The target is a protein from Chromatiaceae, annotated as a polyketide cyclase / dehydrase and lipid transport protein. The sequence used may be one domain of it.

Target sequence: MIKAQASTLIRRPPAPVFEFVADNFHRNYPRWSPEVKQFQVLSEGAIRTGWRARQVRVDVGRRTEATFRVSGYEPGRRLSFEGISRPFRVDYRFEPVHHHTRVTFTFELPRLELMWRPFERLIRATVQDSAERLVQNVKRLAEAELPAPDLRSPSGDALD

The starting design was a 63-residue minibinder: MSRREELEEEIKENEEFKDKLKKMLKELKESDDDDDGSDDIFFIKELLKELMKQMKKLEKKYE

The site combined a stretch of strand and loop, from Asp59 to Arg63, with a largely helical stretch from Met115 to Arg133. Two binder helices lay against it. Every residue named here with a number of 59 or above is the target's, and the rest are the binder's.

All structures and binding effects below were computed, and none was measured. Each round was compared with the parent sequence, meaning the best design up to that point.

Round 1 put lysine in place of Glu13, which had formed a salt bridge with the target's Arg121, and phenylalanine in place of Leu51, which had rested on Leu122. The variant was predicted to bind more weakly, and its pose was uncertain. Charge repulsion from the arginine or crowding by the larger ring could have been responsible.

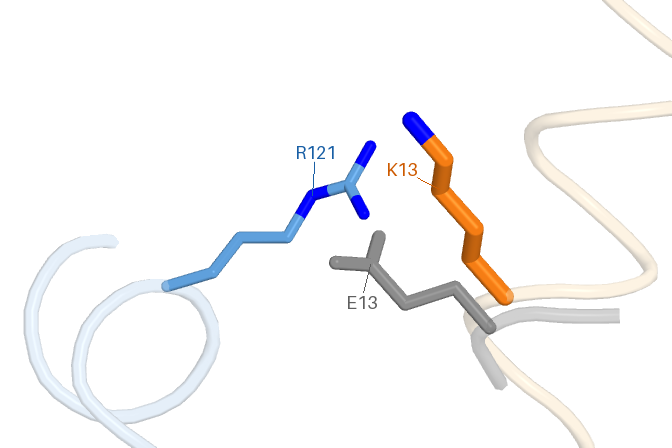
Lysine in place of Glu13 near Arg121, with the old side chain gray, the new one orange and the target blue. Dashes in these pictures mark polar contacts in a single prediction; only those that persist from model to model count as bonds in the text.

Round 2 tried leucine in place of Glu13, the partner of Arg121, and aspartate in place of Glu46, which had touched Val60. The result was a predicted loss, with no reliable pose. Leucine cannot form a salt bridge, and aspartate holds its charge nearer the backbone and favors helices less, so either may have contributed.

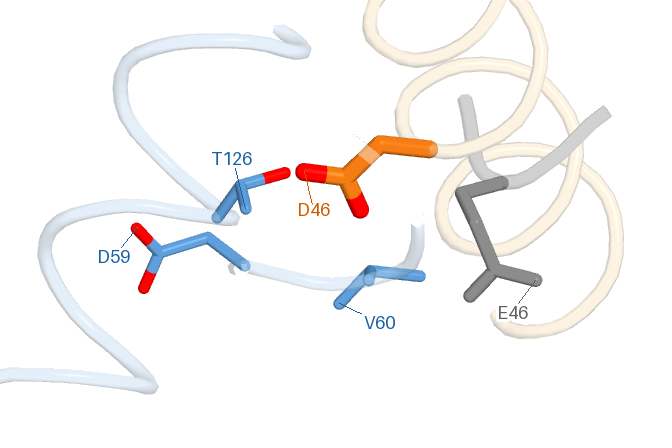
Aspartate in place of Glu46, with the target's Asp59, Val60 and Thr126.

Round 3 combined asparagine in place of Asp40, methionine in place of Leu47 and glutamine in place of Leu51. Asp40 had paired with Arg62, Leu47 had met Trp116, Leu122 and Ile123, and Leu51 had met Leu122. Weaker binding was predicted, and the binder could not be placed with confidence. A more flexible side chain and a polar one may have suited this hydrophobic patch less well than the leucines.

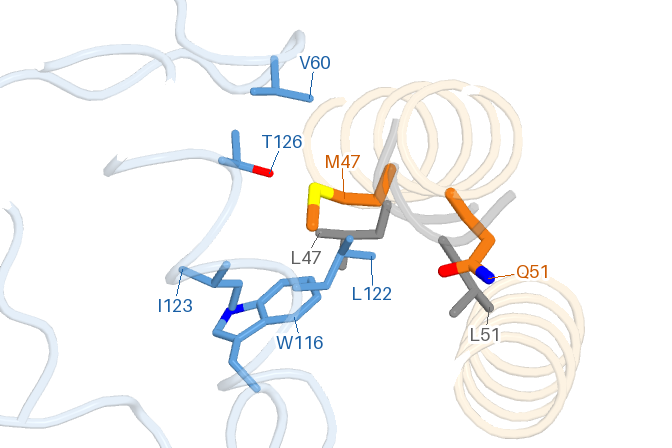
Methionine in place of Leu47 and glutamine in place of Leu51, with the target's Trp116, Leu122 and Ile123.

Round 4 brought tryptophan in place of Leu21, methionine in place of Ile44 and arginine in place of Leu51. The old residues had touched Phe119, Trp116 and Leu122, respectively. This too was a predicted loss without a dependable pose. Every replacement of Leu51 had now accompanied a loss, hinting that leucine fitted well there, though none was tested alone.

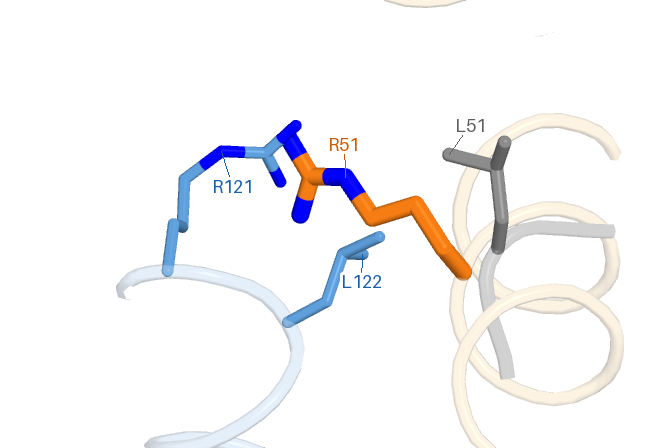
Arginine in place of Leu51, overlaid on the parent's pose near Arg121 and Leu122.

Round 5 placed leucine in place of Met24, which had contacted Trp116 and Phe119, and tyrosine in place of Phe43, which had sat among Val60, Arg62, Trp116 and Ile123. Predicted binding was about the same, and the parent sequence stayed. Leu24 touched Met115 instead, while Tyr43 kept its neighbors except Ile123. Both mutations preserved the general character of the side chain, which probably explained the tolerance.

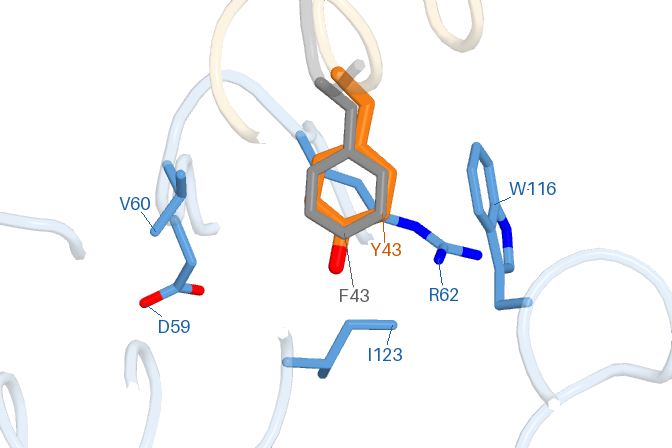
Tyrosine in place of Phe43, with the target's Val60, Arg62, Trp116 and Ile123.

In round 6 came glutamate in place of Leu21, the neighbor of Phe119, and asparagine in place of Phe42, which had lain over Gly61. The pair was predicted to bind more weakly and gave no trustworthy structure. Both mutations made a nonpolar contact residue polar, plausibly leaving less hydrophobic surface to bury.

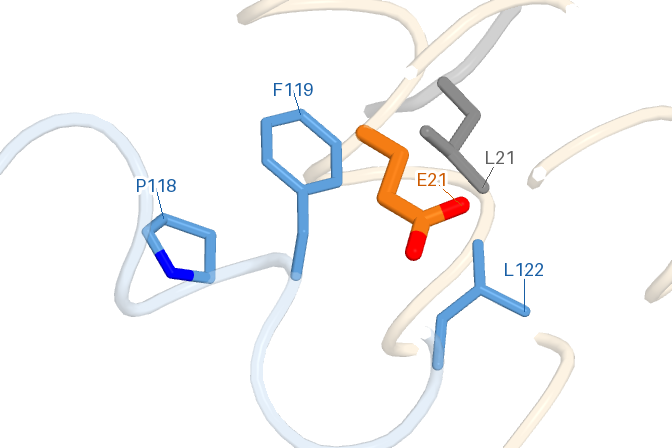
Glutamate in place of Leu21, with the target's Pro118, Phe119 and Leu122.

Round 7 used glutamate in place of Asp39, isoleucine in place of Phe43 and threonine in place of Leu47. Asp39 had only grazed Gly61 and Arg63, whereas the other two had shared Trp116 and Ile123 at the center of the interface. A predicted loss followed, with the pose unresolved. The smaller, beta-branched replacements may have filled that center poorly.

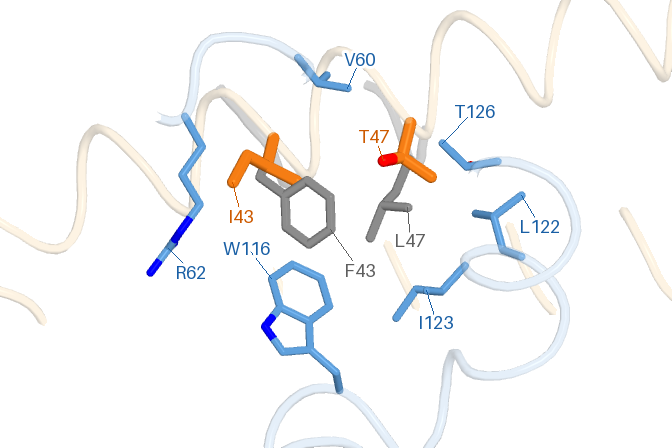
Isoleucine in place of Phe43 and threonine in place of Leu47, with the target's Val60, Trp116, Leu122 and Ile123.

Round 8 tested glutamate in place of Leu21 alone, at the contact with Phe119. It was predicted to bind more weakly, again without a clear pose. This mutation was thus sufficient for a loss, probably because a carboxylate is costly to bury against an aromatic ring.

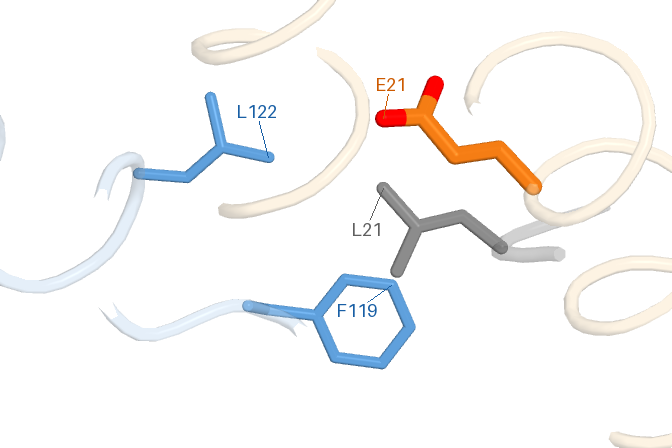
Glutamate in place of Leu21, overlaid on the parent's pose beside Phe119 and Leu122.

Round 9 introduced lysine in place of both Phe43 and Ile44, each a contact of Trp116, and asparagine in place of Gln54, which had hydrogen-bonded to Arg121. The prediction was a loss, and no arrangement stood out. The lysines brought positive charge to a hydrophobic patch near Arg62, and the shorter amide may have fallen short of its partner.

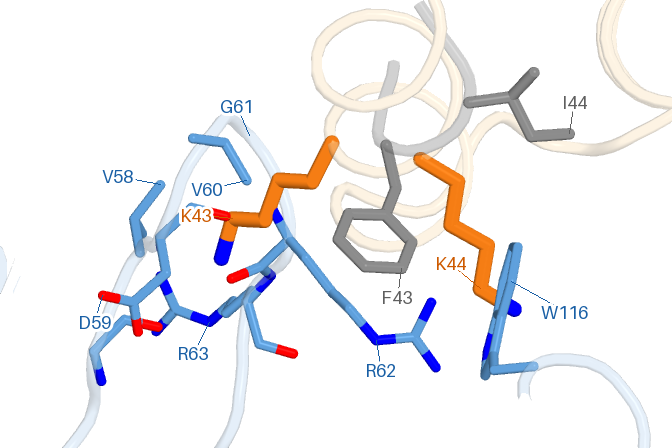
Lysines in place of Phe43 and Ile44, overlaid on the parent's pose near Val60, Arg62 and Trp116.

Round 10 had valine in place of Leu21, beside Phe119, and alanine in place of Leu47, beside Trp116, Leu122 and Ile123. This variant was predicted to bind more weakly, with its placement in doubt. Both side chains remained nonpolar but shrank, suggesting that size mattered as well as hydrophobicity.

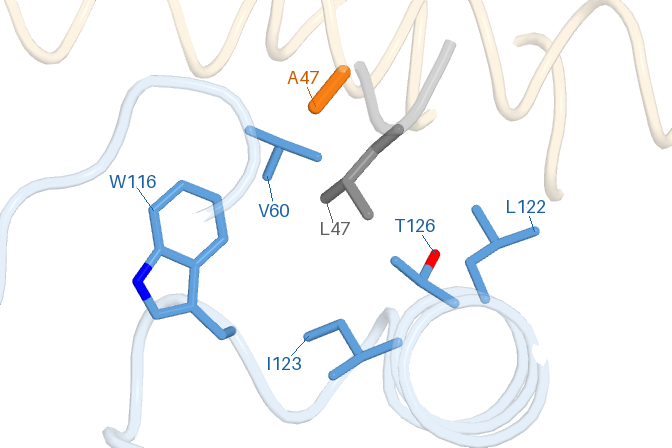
Alanine in place of Leu47, overlaid on the parent's pose near Trp116, Leu122 and Ile123.

Round 11 isolated asparagine in place of Asp40, the salt-bridge partner of Arg62. Predicted binding was essentially unchanged, and the mutation was not kept. Asn40 lay against Trp116 instead. The bridge therefore seemed dispensable, which pointed to the leucine replacements as the likelier trouble in round 3.

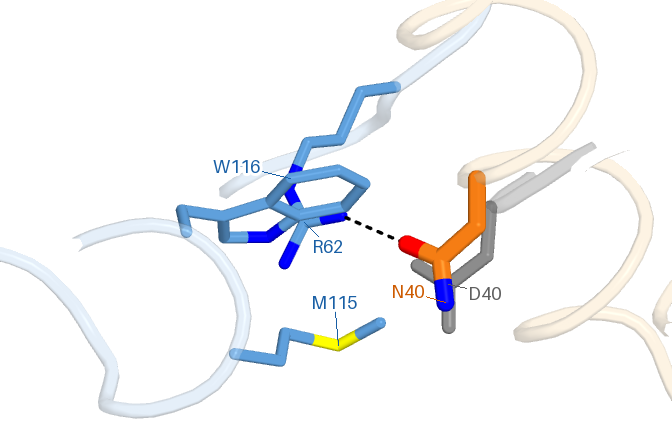
Asparagine in place of Asp40, with the target's Arg62, Met115 and Trp116.

Round 12 paired tyrosine in place of Phe43, the ring among Val60, Arg62, Trp116 and Ile123, with arginine in place of Lys57, which had no lasting target contact. The variant was predicted to bind more tightly and became the parent sequence. Tyr43 met Val60, Arg62 and Trp116, while Arg57 found no steady partner. Elsewhere, Glu10 gained a salt bridge to Arg121 and Lys53 lost one to Asp129. Since tyrosine had also appeared in the neutral round 5, neither mutation could be credited alone.

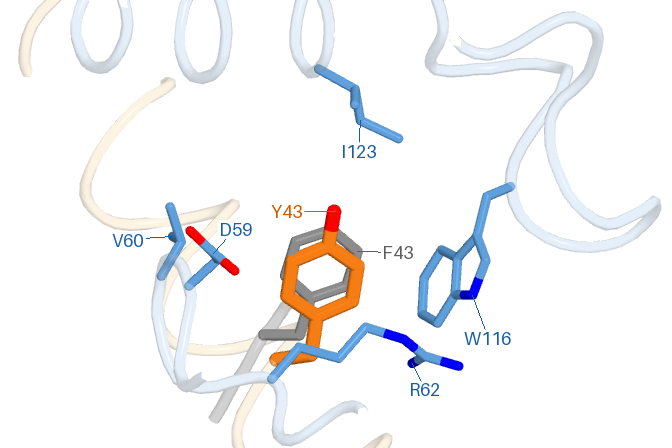
Tyrosine in place of Phe43, with the target's Asp59, Val60, Arg62 and Trp116.

Round 13 put isoleucine in place of Phe17, then touching Phe119 and Leu122, and leucine in place of Met24, then touching Met115, Trp116 and Phe119. This was a predicted gain, and both were carried forward. Ile17 only brushed the target, Leu24 kept Met115 and Phe119, and Leu47 regained Ile123. Yet Glu10 and Glu13 lost their bridges to Arg121, so the contacts did not readily explain the gain.

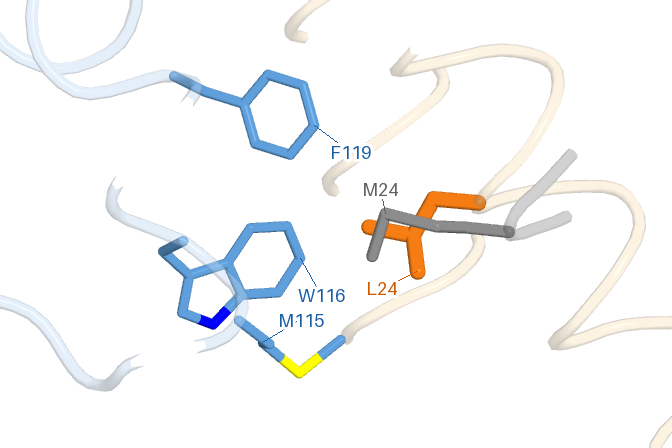
Leucine in place of Met24, with the target's Met115, Trp116 and Phe119.

Round 14 tried aspartate in place of Leu28, phenylalanine in place of Tyr43 and aspartate in place of Glu46. Leu28 had touched Met115, Tyr43 had met Val60, Arg62 and Trp116, and Glu46 had touched Val60. Binding was predicted to weaken, and the pose became unreliable. Aspartate at 46 had now featured in two losses, possibly through its nearness to the target's Asp59, but never alone.

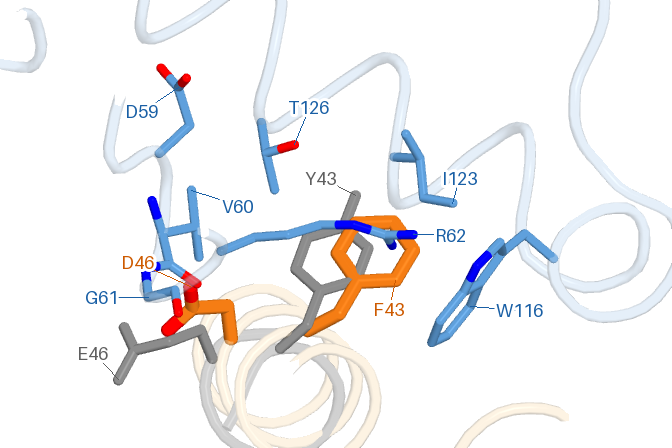
Phenylalanine in place of Tyr43 and aspartate in place of Glu46, overlaid on the parent's pose near Asp59, Val60, Arg62 and Trp116.

Round 15 made one mutation, aspartate in place of Glu50, which had lain along Leu122 and Thr126, close to the like charge of Asp129. The predicted loss was large, and no convincing pose emerged. Shortening the side chain probably sacrificed its packing while keeping the unfavorable charge.

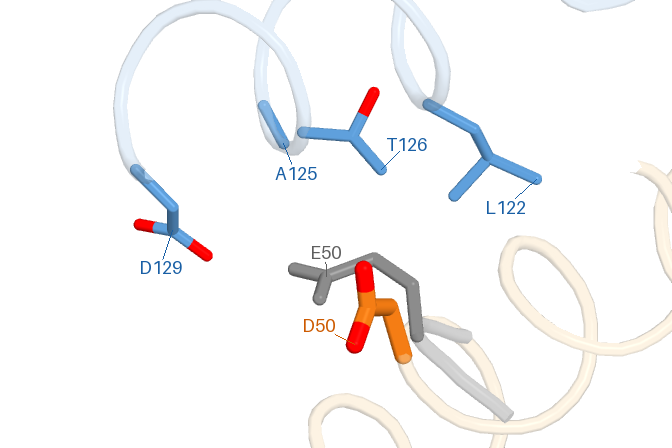
Aspartate in place of Glu50, with the target's Leu122, Ala125, Thr126 and Asp129.

Round 16 tested glycine in place of Glu46, the contact of Val60. The variant was predicted to bind far more tightly and became the parent sequence. Gly46 made only faint contact with Val60, and Glu13 recovered its bridge to Arg121. Glycine usually destabilizes helices, but removing an acidic side chain here may have relieved crowding or repulsion at the target's loop. Aspartate would have retained that charge, consistent with rounds 2 and 14.

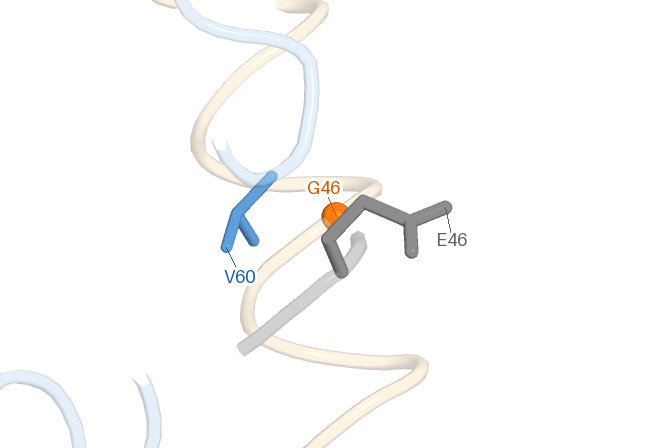
Glycine in place of Glu46, beside the target's Val60.

Round 17 combined tyrosine in place of Asn14, glutamine in place of Leu28 and asparagine in place of Asp39. In this parent the first two had no persistent target contact, and Asp39 just skimmed Arg63. A predicted gain resulted, and all three were kept. Tyr14 reached Leu122, Gln28 touched Met115, and Asn39 hydrogen-bonded to the backbone of Arg63. Glu10 also regained its bridge to Arg121. Engaging the rim of the site likely helped, though the contributions could not be separated.

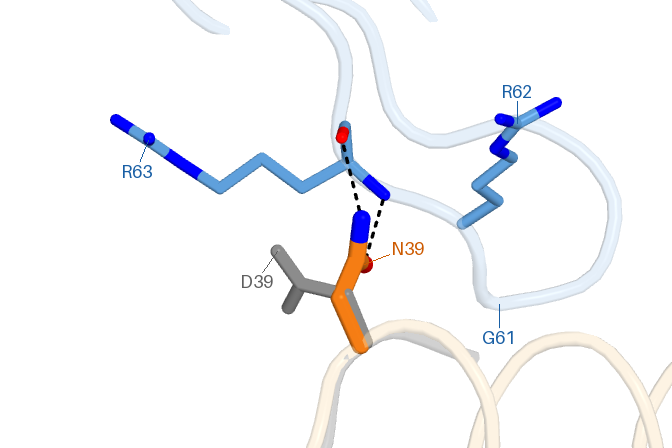
Asparagine in place of Asp39, with the target's Gly61, Arg62 and Arg63.

Round 18 put aspartate in place of Glu10, which was paired with Arg121. No clear change in binding was predicted, so the parent sequence stood. Asp10 kept the salt bridge, presumably because the flexible arginine could reach either acid.

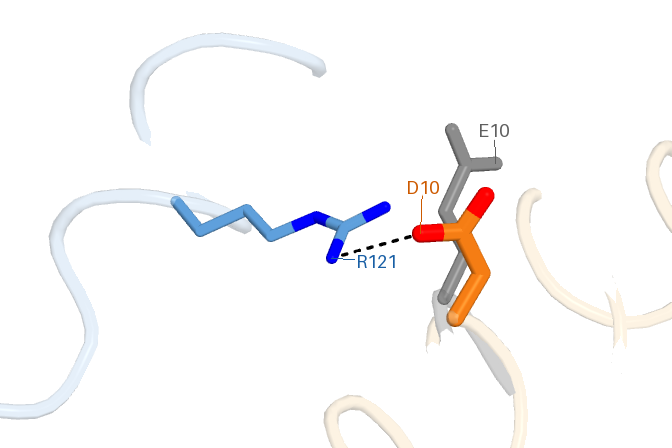
Aspartate in place of Glu10, with the target's Arg121.

The best design was that of round 17, predicted to bind far more tightly than the start, with a confidently modelled interface. It carried Tyr14, Ile17, Leu24, Gln28, Asn39, Tyr43, Gly46 and Arg57.

Final sequence: MSRREELEEEIKEYEEIKDKLKKLLKEQKESDDDDDGSNDIFYIKGLLKELMKQMKRLEKKYE

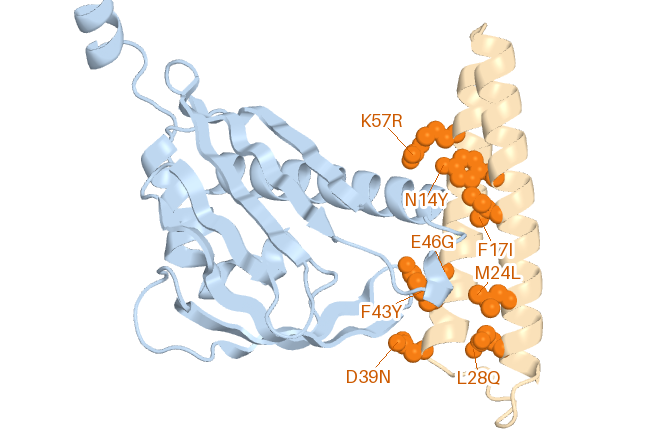
The final complex, with the target pale blue, the binder pale orange and the side chains that differ from the start as orange spheres.

For this target, the predictions favored a hydrophobic center: an aromatic ring at binder position 43 against Val60, Arg62 and Trp116, Ile44 against Trp116, Leu47 and Leu51 against Leu122, and Leu21 and Leu24 against Phe119. Variants that shrank these residues or gave them charge fared worse, although only glutamate at 21 was tested alone.

The clearest single preferences were glycine over glutamate at 46, beside Val60, and glutamate over aspartate at 50, beside Thr126. At the rim, the favored design set acids at 10 and 13 against Arg121, tyrosine at 14 against Leu122 and asparagine at 39 against the Arg63 backbone, while Lys53, Gln54 and Arg57 met Asp129. Positions 10 and 40 tolerated conservative changes. The predictions argued most directly against an acid at 21 or 46 and a shortened one at 50.